Student: The target is a DUF952 domain-containing protein from Rhodohalobacter: MSSNLIFHAVSKRNWNEFNKGGFYNPEGSKYDDGIVCVNANQLKDYINQNFKGRRQVLVLVIDKLRLIPKTVYEKEKQIYLIKDRINMDAILDKIYVKPNEEGVFDIEITED

The starting binder is a nanobody: EVQLVESGGGLVQAGGSLRLSCVASGIDVSGSAMAWYRQPPGNERDWVATIVLDARLYADSVKGRFTVSRDNAKNTLYLQMNSLEPEDTATYYCWDFFKKIWGQGTLVTVSS

Predicted complex (target, then binder):
């Protein structure tokens, strides 16, 4: 059983803007405390809380073991904060997720 | 040279099942991030399922009905499709994220 995968949600437009030079580097005050990632069991809630009304969301599947930057777990909010730009080789997949007819992003993750 | 070859498509009645195969050569499926996408007639490719490390991720429209898996001994990625609906009609493609390569696709037609 592995818990090394963490997930980051971003719009396609922001992915295109922040994915440069071999790094994923979101800018501005939105990520001043770090780049927010969540565990599999919180991904659905996180996307629906932060991307309500969007037509699609891009989910980055990130391997913590491949991350170069410092990563801290904030237990009270149950999130991971990556404290610098993300090296591209830590990103294992990039998935487009669309909401259902009720506007809910419903994605299922099963871990073996 | 890396190749992905899909098979197992065909005509099936609604409610039926099919198992798609994606035989890989030039890569080891156990070490890859791999996915199934589908392209309905006249539409863009849509993500269906991803298998990476210990995780399996599914689009909302197929969760509970489709299962992605791999057989390392046969170097093959599978998509088990149960409870098929006419909306599942599409050409199904295998995708390897690291090599950025598509298979040629296998057609699935679900009749009512």
């Amino acid at each position: 059983m592995s818990s090394n995968l963490i997930f980051h949600a971003v719009s396609k437009r922001n992915w295109n803007e922040f994915n440069k030079g071999g790094f994923y580097n979101p800018e501005g005050s939105k990520y001043d405390d770090g780049i927010v990632c969540v565990n599999a069991n919180q991904l659905k809630d996180y996307i629906n809380q932060n991307f309500k009304g969007r037509r699609q969301v891009l989910v980055l599947v990130i391997d913590k073991l491949r991350l170069i930057p410092k990563t801290v777990y904030e237990k009270e909010k149950q999130i991971y904060l990556i404290k610098d730009r993300i090296n591209m080789d830590a990103i294992l997949d990039k998935i487009y997720v669309k909401p259902n007819e009720e506007g809910v992003f419903d994605i299922e993750i099963t871990e073996d | 040279e890396v190749q992905l070859v899909e098979s197992g498509g065909g005509l099936v009645q609604a409610g039926g099942s099919l198992r798609l195969s994606c035989v890989a050569s030039g890569i080891d499926v156990s070490g890859s991030a791999m996915a199934w996408y589908r392209q309905p007639p006249g539409n863009e490719r849509d993500w269906v399922a991803t298998i990476v490390l210990d995780a399996r991720l599914y689009a909302d429209s197929v969760k509970g009905r489709f299962t992605v898996s791999r057989d390392n001994a046969k170097n093959t990625l599978y998509l088990q499709m149960n409870s098929l609906e006419p909306e599942d009609t599409a050409t199904y493609y295998c995708w390897d994220f690291f090599k950025k390569i598509w298979g040629q696709g296998t057609l699935v037609t679900v009749s009512s």

How does it sit on the target?

Tutor: All structures and binding effects here are predicted by computation, not measured. Numbering runs sequentially along each chain, without an antibody scheme. The binder's CDR2 loop makes backbone hydrogen bonds with target Glu108, Thr110 and Asp112. Side chains from all three CDRs gather around target Leu92, while framework Trp47 rests against target Ile95 and Ile107.

Student: With that as the parent, what do Leu57Lys and Phe98Ile do?

Tutor: The mutant ranks far worse and cannot be placed reliably. In the parent, Leu57 lies against target Ile95 and Ile109, and Phe98 against target Leu92. Putting a charge among isoleucines is probably costly, though either mutation could be responsible.

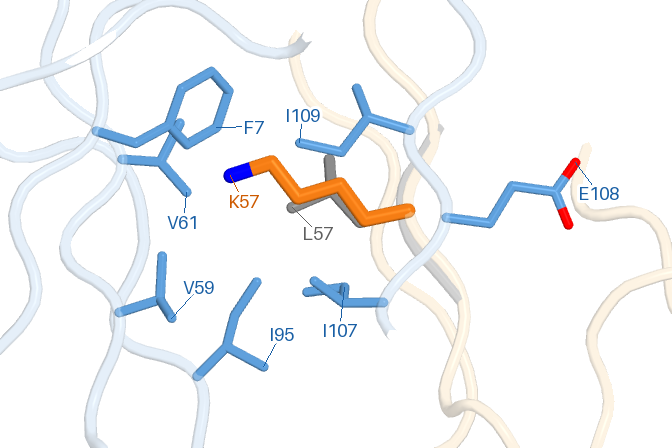
Leu57Lys on the parent's pose near target Ile95 and Ile109, with the old side chain gray, the new one orange and target residues blue. Dashes in these pictures mark polar contacts in a single prediction; the description keeps to bonds found in a majority of the models.

Student: What about Asp54Asn?

Tutor: It is predicted to boost binding greatly, and becomes the parent. The backbone hydrogen bond to target Asp112 remains, so the likely benefit is removing a negative charge beside the target's acidic tail. Elsewhere, binder Tyr58 gains packing with target Glu108 and binder Asp60 bonds to target Asn100, while binder Thr50 and Leu57 lose some packing.

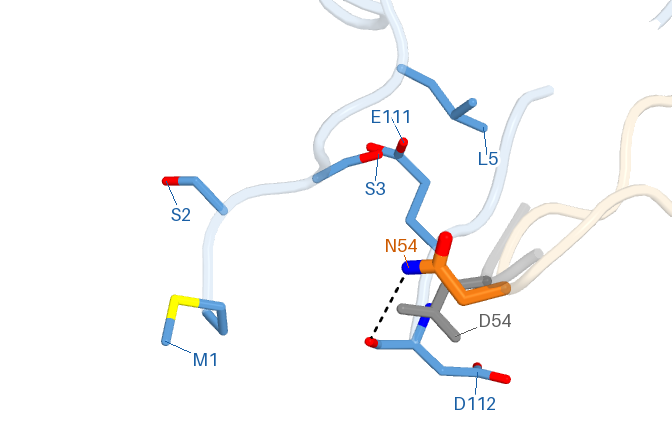
Asp54Asn beside target Glu111 and Asp112.

Student: And Val52Thr, Leu53Phe, Asn54Gly and Leu57Tyr together?

Tutor: That mutant is much less likely to bind, by the model. Binder Val52 and Leu53 normally touch target Leu92, and binder Leu57 touches target Ile109. Added polarity and bulk may spoil that fit, but no dependable structure emerges to show it.

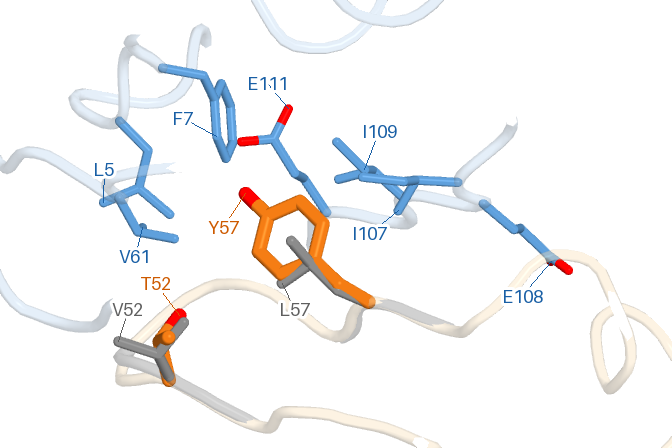
Leu57Tyr and Val52Thr on the parent's pose, near target Val61 and Ile109.

Student: How do Leu53Met and Tyr58Phe fare?

Tutor: They rank far worse. Binder Met53 still meets target Leu92 and adds target Asp63, and binder Phe58 keeps tyrosine's contacts with target Glu108. Binder Asp60 loses its bond to target Asn100, but the contacts hardly explain so large a drop.

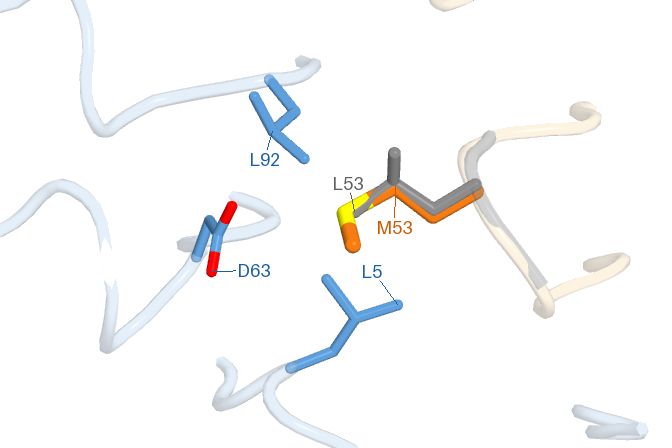
Leu53Met among target Leu5, Asp63 and Leu92.

Student: What happens with Val52Leu, Asn54Trp, Leu57Asn and Ala59Asn?

Tutor: They are predicted to diminish binding sharply, leaving the placement uncertain. Polar asparagine may be a poor substitute for binder Leu57 against target Ile109, and the larger residues at 52 and 54 may crowd the loop.

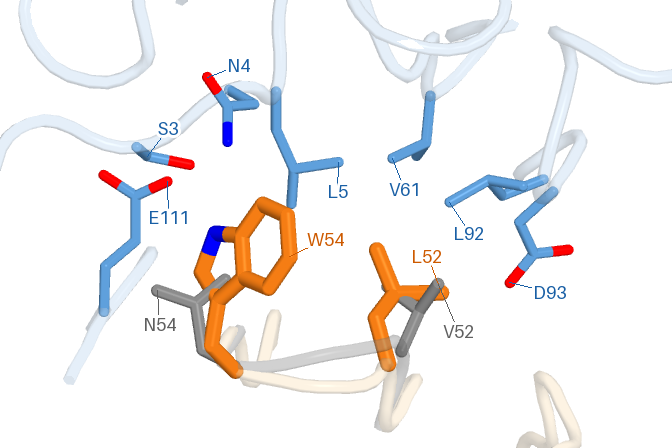
Asn54Trp and Val52Leu on the parent's pose, near target Leu5 and Leu92.

Student: Suppose Val52Leu comes with Asn54Lys, Arg56His and Leu57Val?

Tutor: The mutant ranks far worse, with no trustworthy pose. Histidine is unlikely to preserve binder Arg56's salt bridge to target Asp112, and valine has less reach toward target Ile109, so both may contribute.

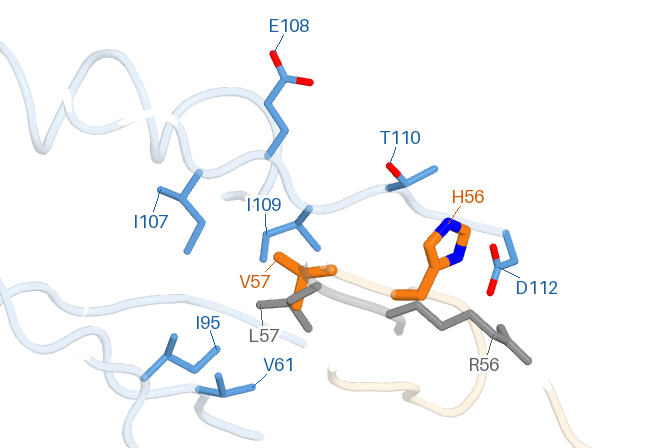
Arg56His and Leu57Val near target Ile109, Thr110 and Asp112.

Student: What about Arg56Gln with Tyr58Ile?

Tutor: By the model, binding is much less likely. The backbone hydrogen bonds at those positions survive, but the salt bridge to target Asp112 and the packing against target Glu108 disappear, as does binder Asp60's bond to target Asn100. This suggests that backbone pairing needs support from side chains.

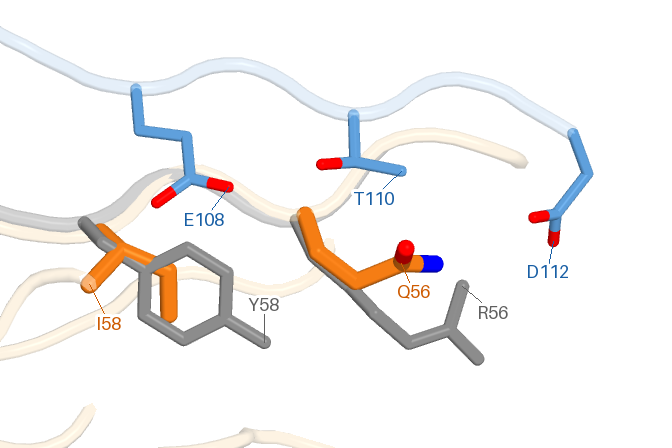
Arg56Gln and Tyr58Ile opposite target Glu108, Thr110 and Asp112.

Student: And Asn54Glu with Leu57Phe?

Tutor: This pair ranks far worse, and its position on the target is unresolved. Glutamate returns a negative charge to the neighborhood of target Asp112, which probably repels it. Phenylalanine may also fit less well than leucine against target Ile109.

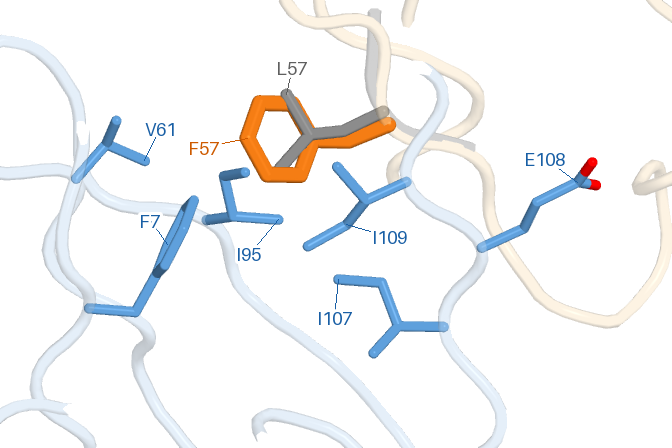
Leu57Phe near target Ile95, Ile107 and Ile109.

Student: What do Tyr58Lys and Phe98Arg do?

Tutor: They rank better, and both carry forward. Binder Lys58 keeps the backbone bond and packing with target Glu108, whose charge may favor lysine. Binder Arg98 gives up phenylalanine's contact with target Leu92 and sits near the similarly charged target Arg66, so its contacts offer no clear explanation for the gain.

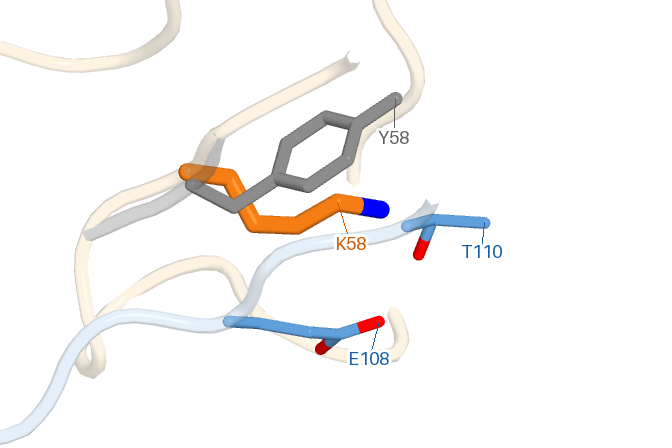
Tyr58Lys beside target Glu108 and Thr110.

Student: From that parent, what about Leu53Phe, Leu57Met, Lys58Ser and Phe97Glu?

Tutor: Together they are predicted to diminish binding greatly. Binder Phe97 spreads across target Ile91 through Lys94, whereas glutamate lies against only target Asp93, which probably repels it. Binder Ser58 loses the backbone bond to target Glu108, and binder Met57 loses contact with target Ile107. Binder Phe53 keeps leucine's partners.

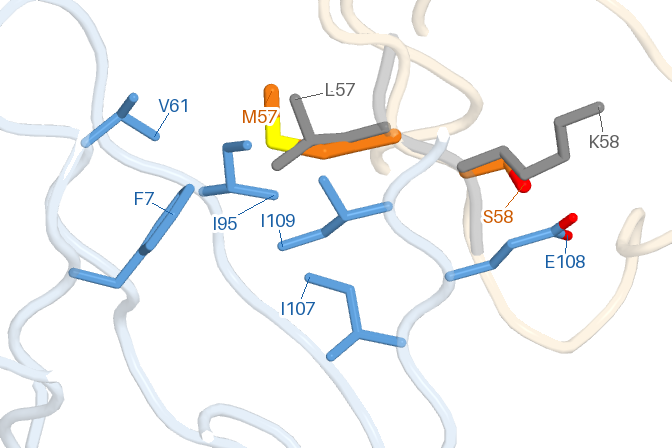
Leu57Met and Lys58Ser along target Ile107, Glu108 and Ile109.

Student: How about Thr50Asn, Leu53Arg, Leu57Ile and Arg98Lys?

Tutor: That mutant ranks far worse, despite new contacts. Binder Asn50 and Ile57 reach target Ile95, and binder Arg53 forms a salt bridge with target Asp63, while binder Lys98 has no stable partner. Arg53 also approaches target Arg66, so repulsion may offset the bridge, but the cause is unclear.

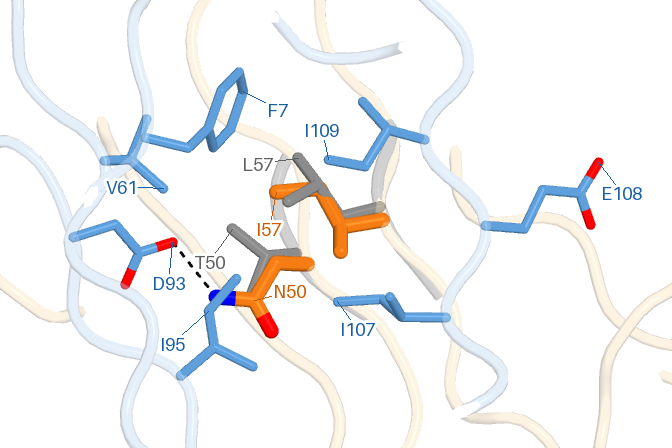
Leu57Ile and Thr50Asn near target Asp93, Ile95 and Ile109.

Student: What comes of Ala33Ser, Met34Leu, Leu53Gln and Lys58Tyr?

Tutor: The mutant is more likely to bind, by the model, and becomes the parent. Binder Ser33 touches target Leu92 and hydrogen-bonds to target Asp93, as binder Thr50 trades that bond for packing against target Ile95. Binder Gln53 stays against target Leu5 and Leu92 and adds a hydrogen bond to target Asp63. The restored Tyr58 keeps the contacts with target Glu108, and binder Leu34 makes no lasting contact. Neutral hydrogen-bond donors plausibly suit these aspartates, though no single mutation can take the credit.

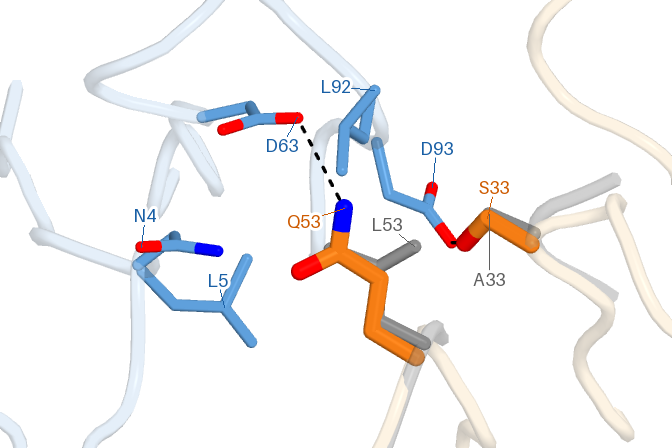
Leu53Gln and Ala33Ser near target Asp63, Leu92 and Asp93.

Student: And Arg56Pro with Phe97Leu?

Tutor: They are predicted to diminish binding severely, and no reliable complex emerges. Proline lacks both arginine's charge and a backbone NH, which probably disrupts the bonds to target Asp112 and Thr110. Leucine may also cover target Ile91 through Lys94 less fully than the ring does.

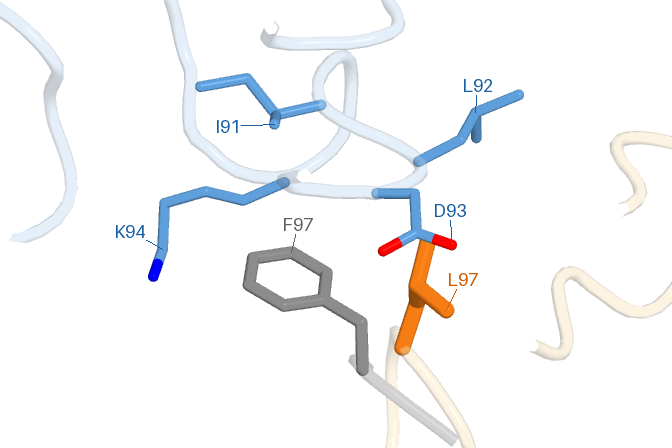
Phe97Leu on the parent's pose, beside target Ile91 through Lys94.

Student: What about Ser33Tyr, Ala55Ile, Tyr58Phe and Ala59Phe?

Tutor: They rank far worse. Binder Tyr33, Ile55 and Phe59 find partners in target Arg66, Leu5 and Lys98, respectively. However, position 33 loses its bond to target Asp93, position 58 loses packing with target Glu108, and binder Gln53 and Phe97 leave target Leu92. The added bulk may displace more useful contacts.

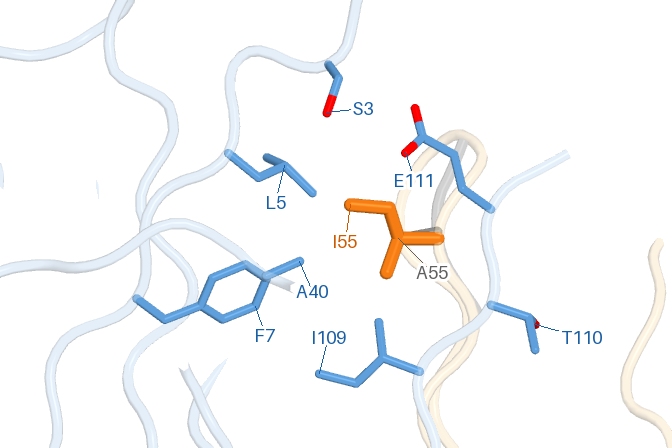
Ala55Ile near target Leu5 and Glu111.

Student: How do Ala55Gly and Tyr58Trp compare with the parent?

Tutor: They make binding much less likely, by the model, and the contacts don't show why. Binder Gly55 only grazes the target, as alanine does, while binder Trp58 keeps its hold on target Glu108 and adds target Thr110.

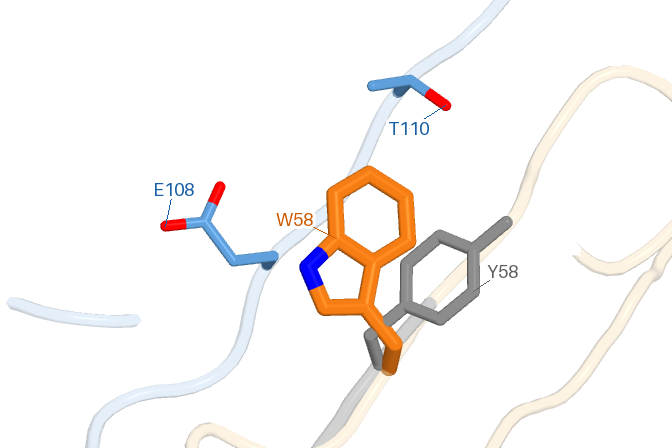
Tyr58Trp beside target Glu108 and Thr110.

Student: And Ser33Trp, Thr50Gln, Asn54Thr and Tyr58Asp?

Tutor: This mutant ranks far worse and has no convincing placement. Tryptophan may be too large for serine's spot by target Leu92 and Asp93, and aspartate at 58 would face the like charge of target Glu108. The parent stays.

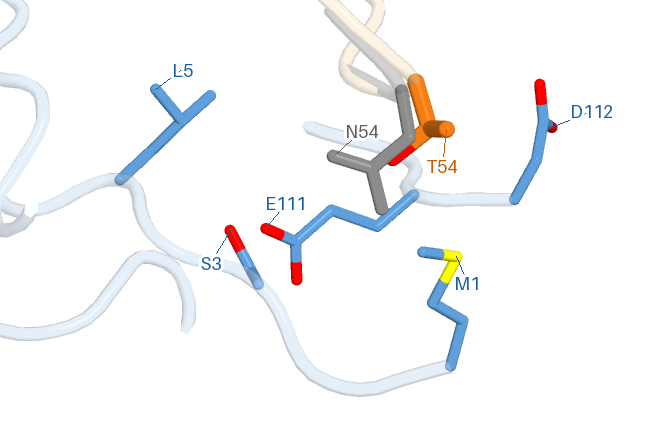
Asn54Thr on the parent's pose, near target Glu111 and Asp112.

Student: Which design is best overall?

Tutor: The one carrying Ala33Ser, Met34Leu, Leu53Gln, Asp54Asn and Phe98Arg. It ranks far better than the start, and its interface is predicted with confidence. Its sequence is: EVQLVESGGGLVQAGGSLRLSCVASGIDVSGSSLAWYRQPPGNERDWVATIVQNARLYADSVKGRFTVSRDNAKNTLYLQMNSLEPEDTATYYCWDFRKKIWGQGTLVTVSS

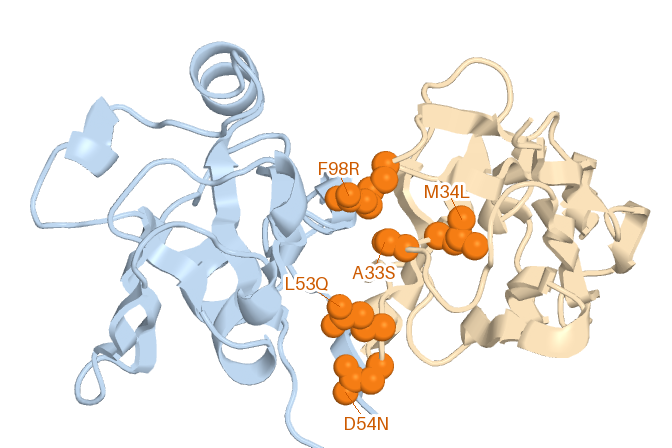
The final complex, with the target pale blue, the binder pale orange and side chains that differ from the start as orange spheres.

Student: So what does this target want from a binder?

Tutor: The predictions favor a CDR2 backbone paired with the target's acidic end, supported by neutral Asn54, positive Arg56, and tyrosine or lysine at 58. Only Asp54Asn is tested alone, so it is the firmest lesson.

They also favor covering the target's hydrophobic patch, with binder Trp47 on target Ile95 and Ile107, binder Leu57 on target Ile109, and binder Val52 and Phe97 on target Leu92. At the rim, small polar Ser33 and neutral Gln53 suit target Asp93 and Asp63, while framework Asp46 and Lys63 form salt bridges with target Lys98 and Asp106.

They argue against acidic residues at binder positions 54, 58 and 97, large rings at 33, and replacing Arg56, Leu57 or Phe97. Every mutant that replaces one of those three ranks far worse, although always in company with other mutations.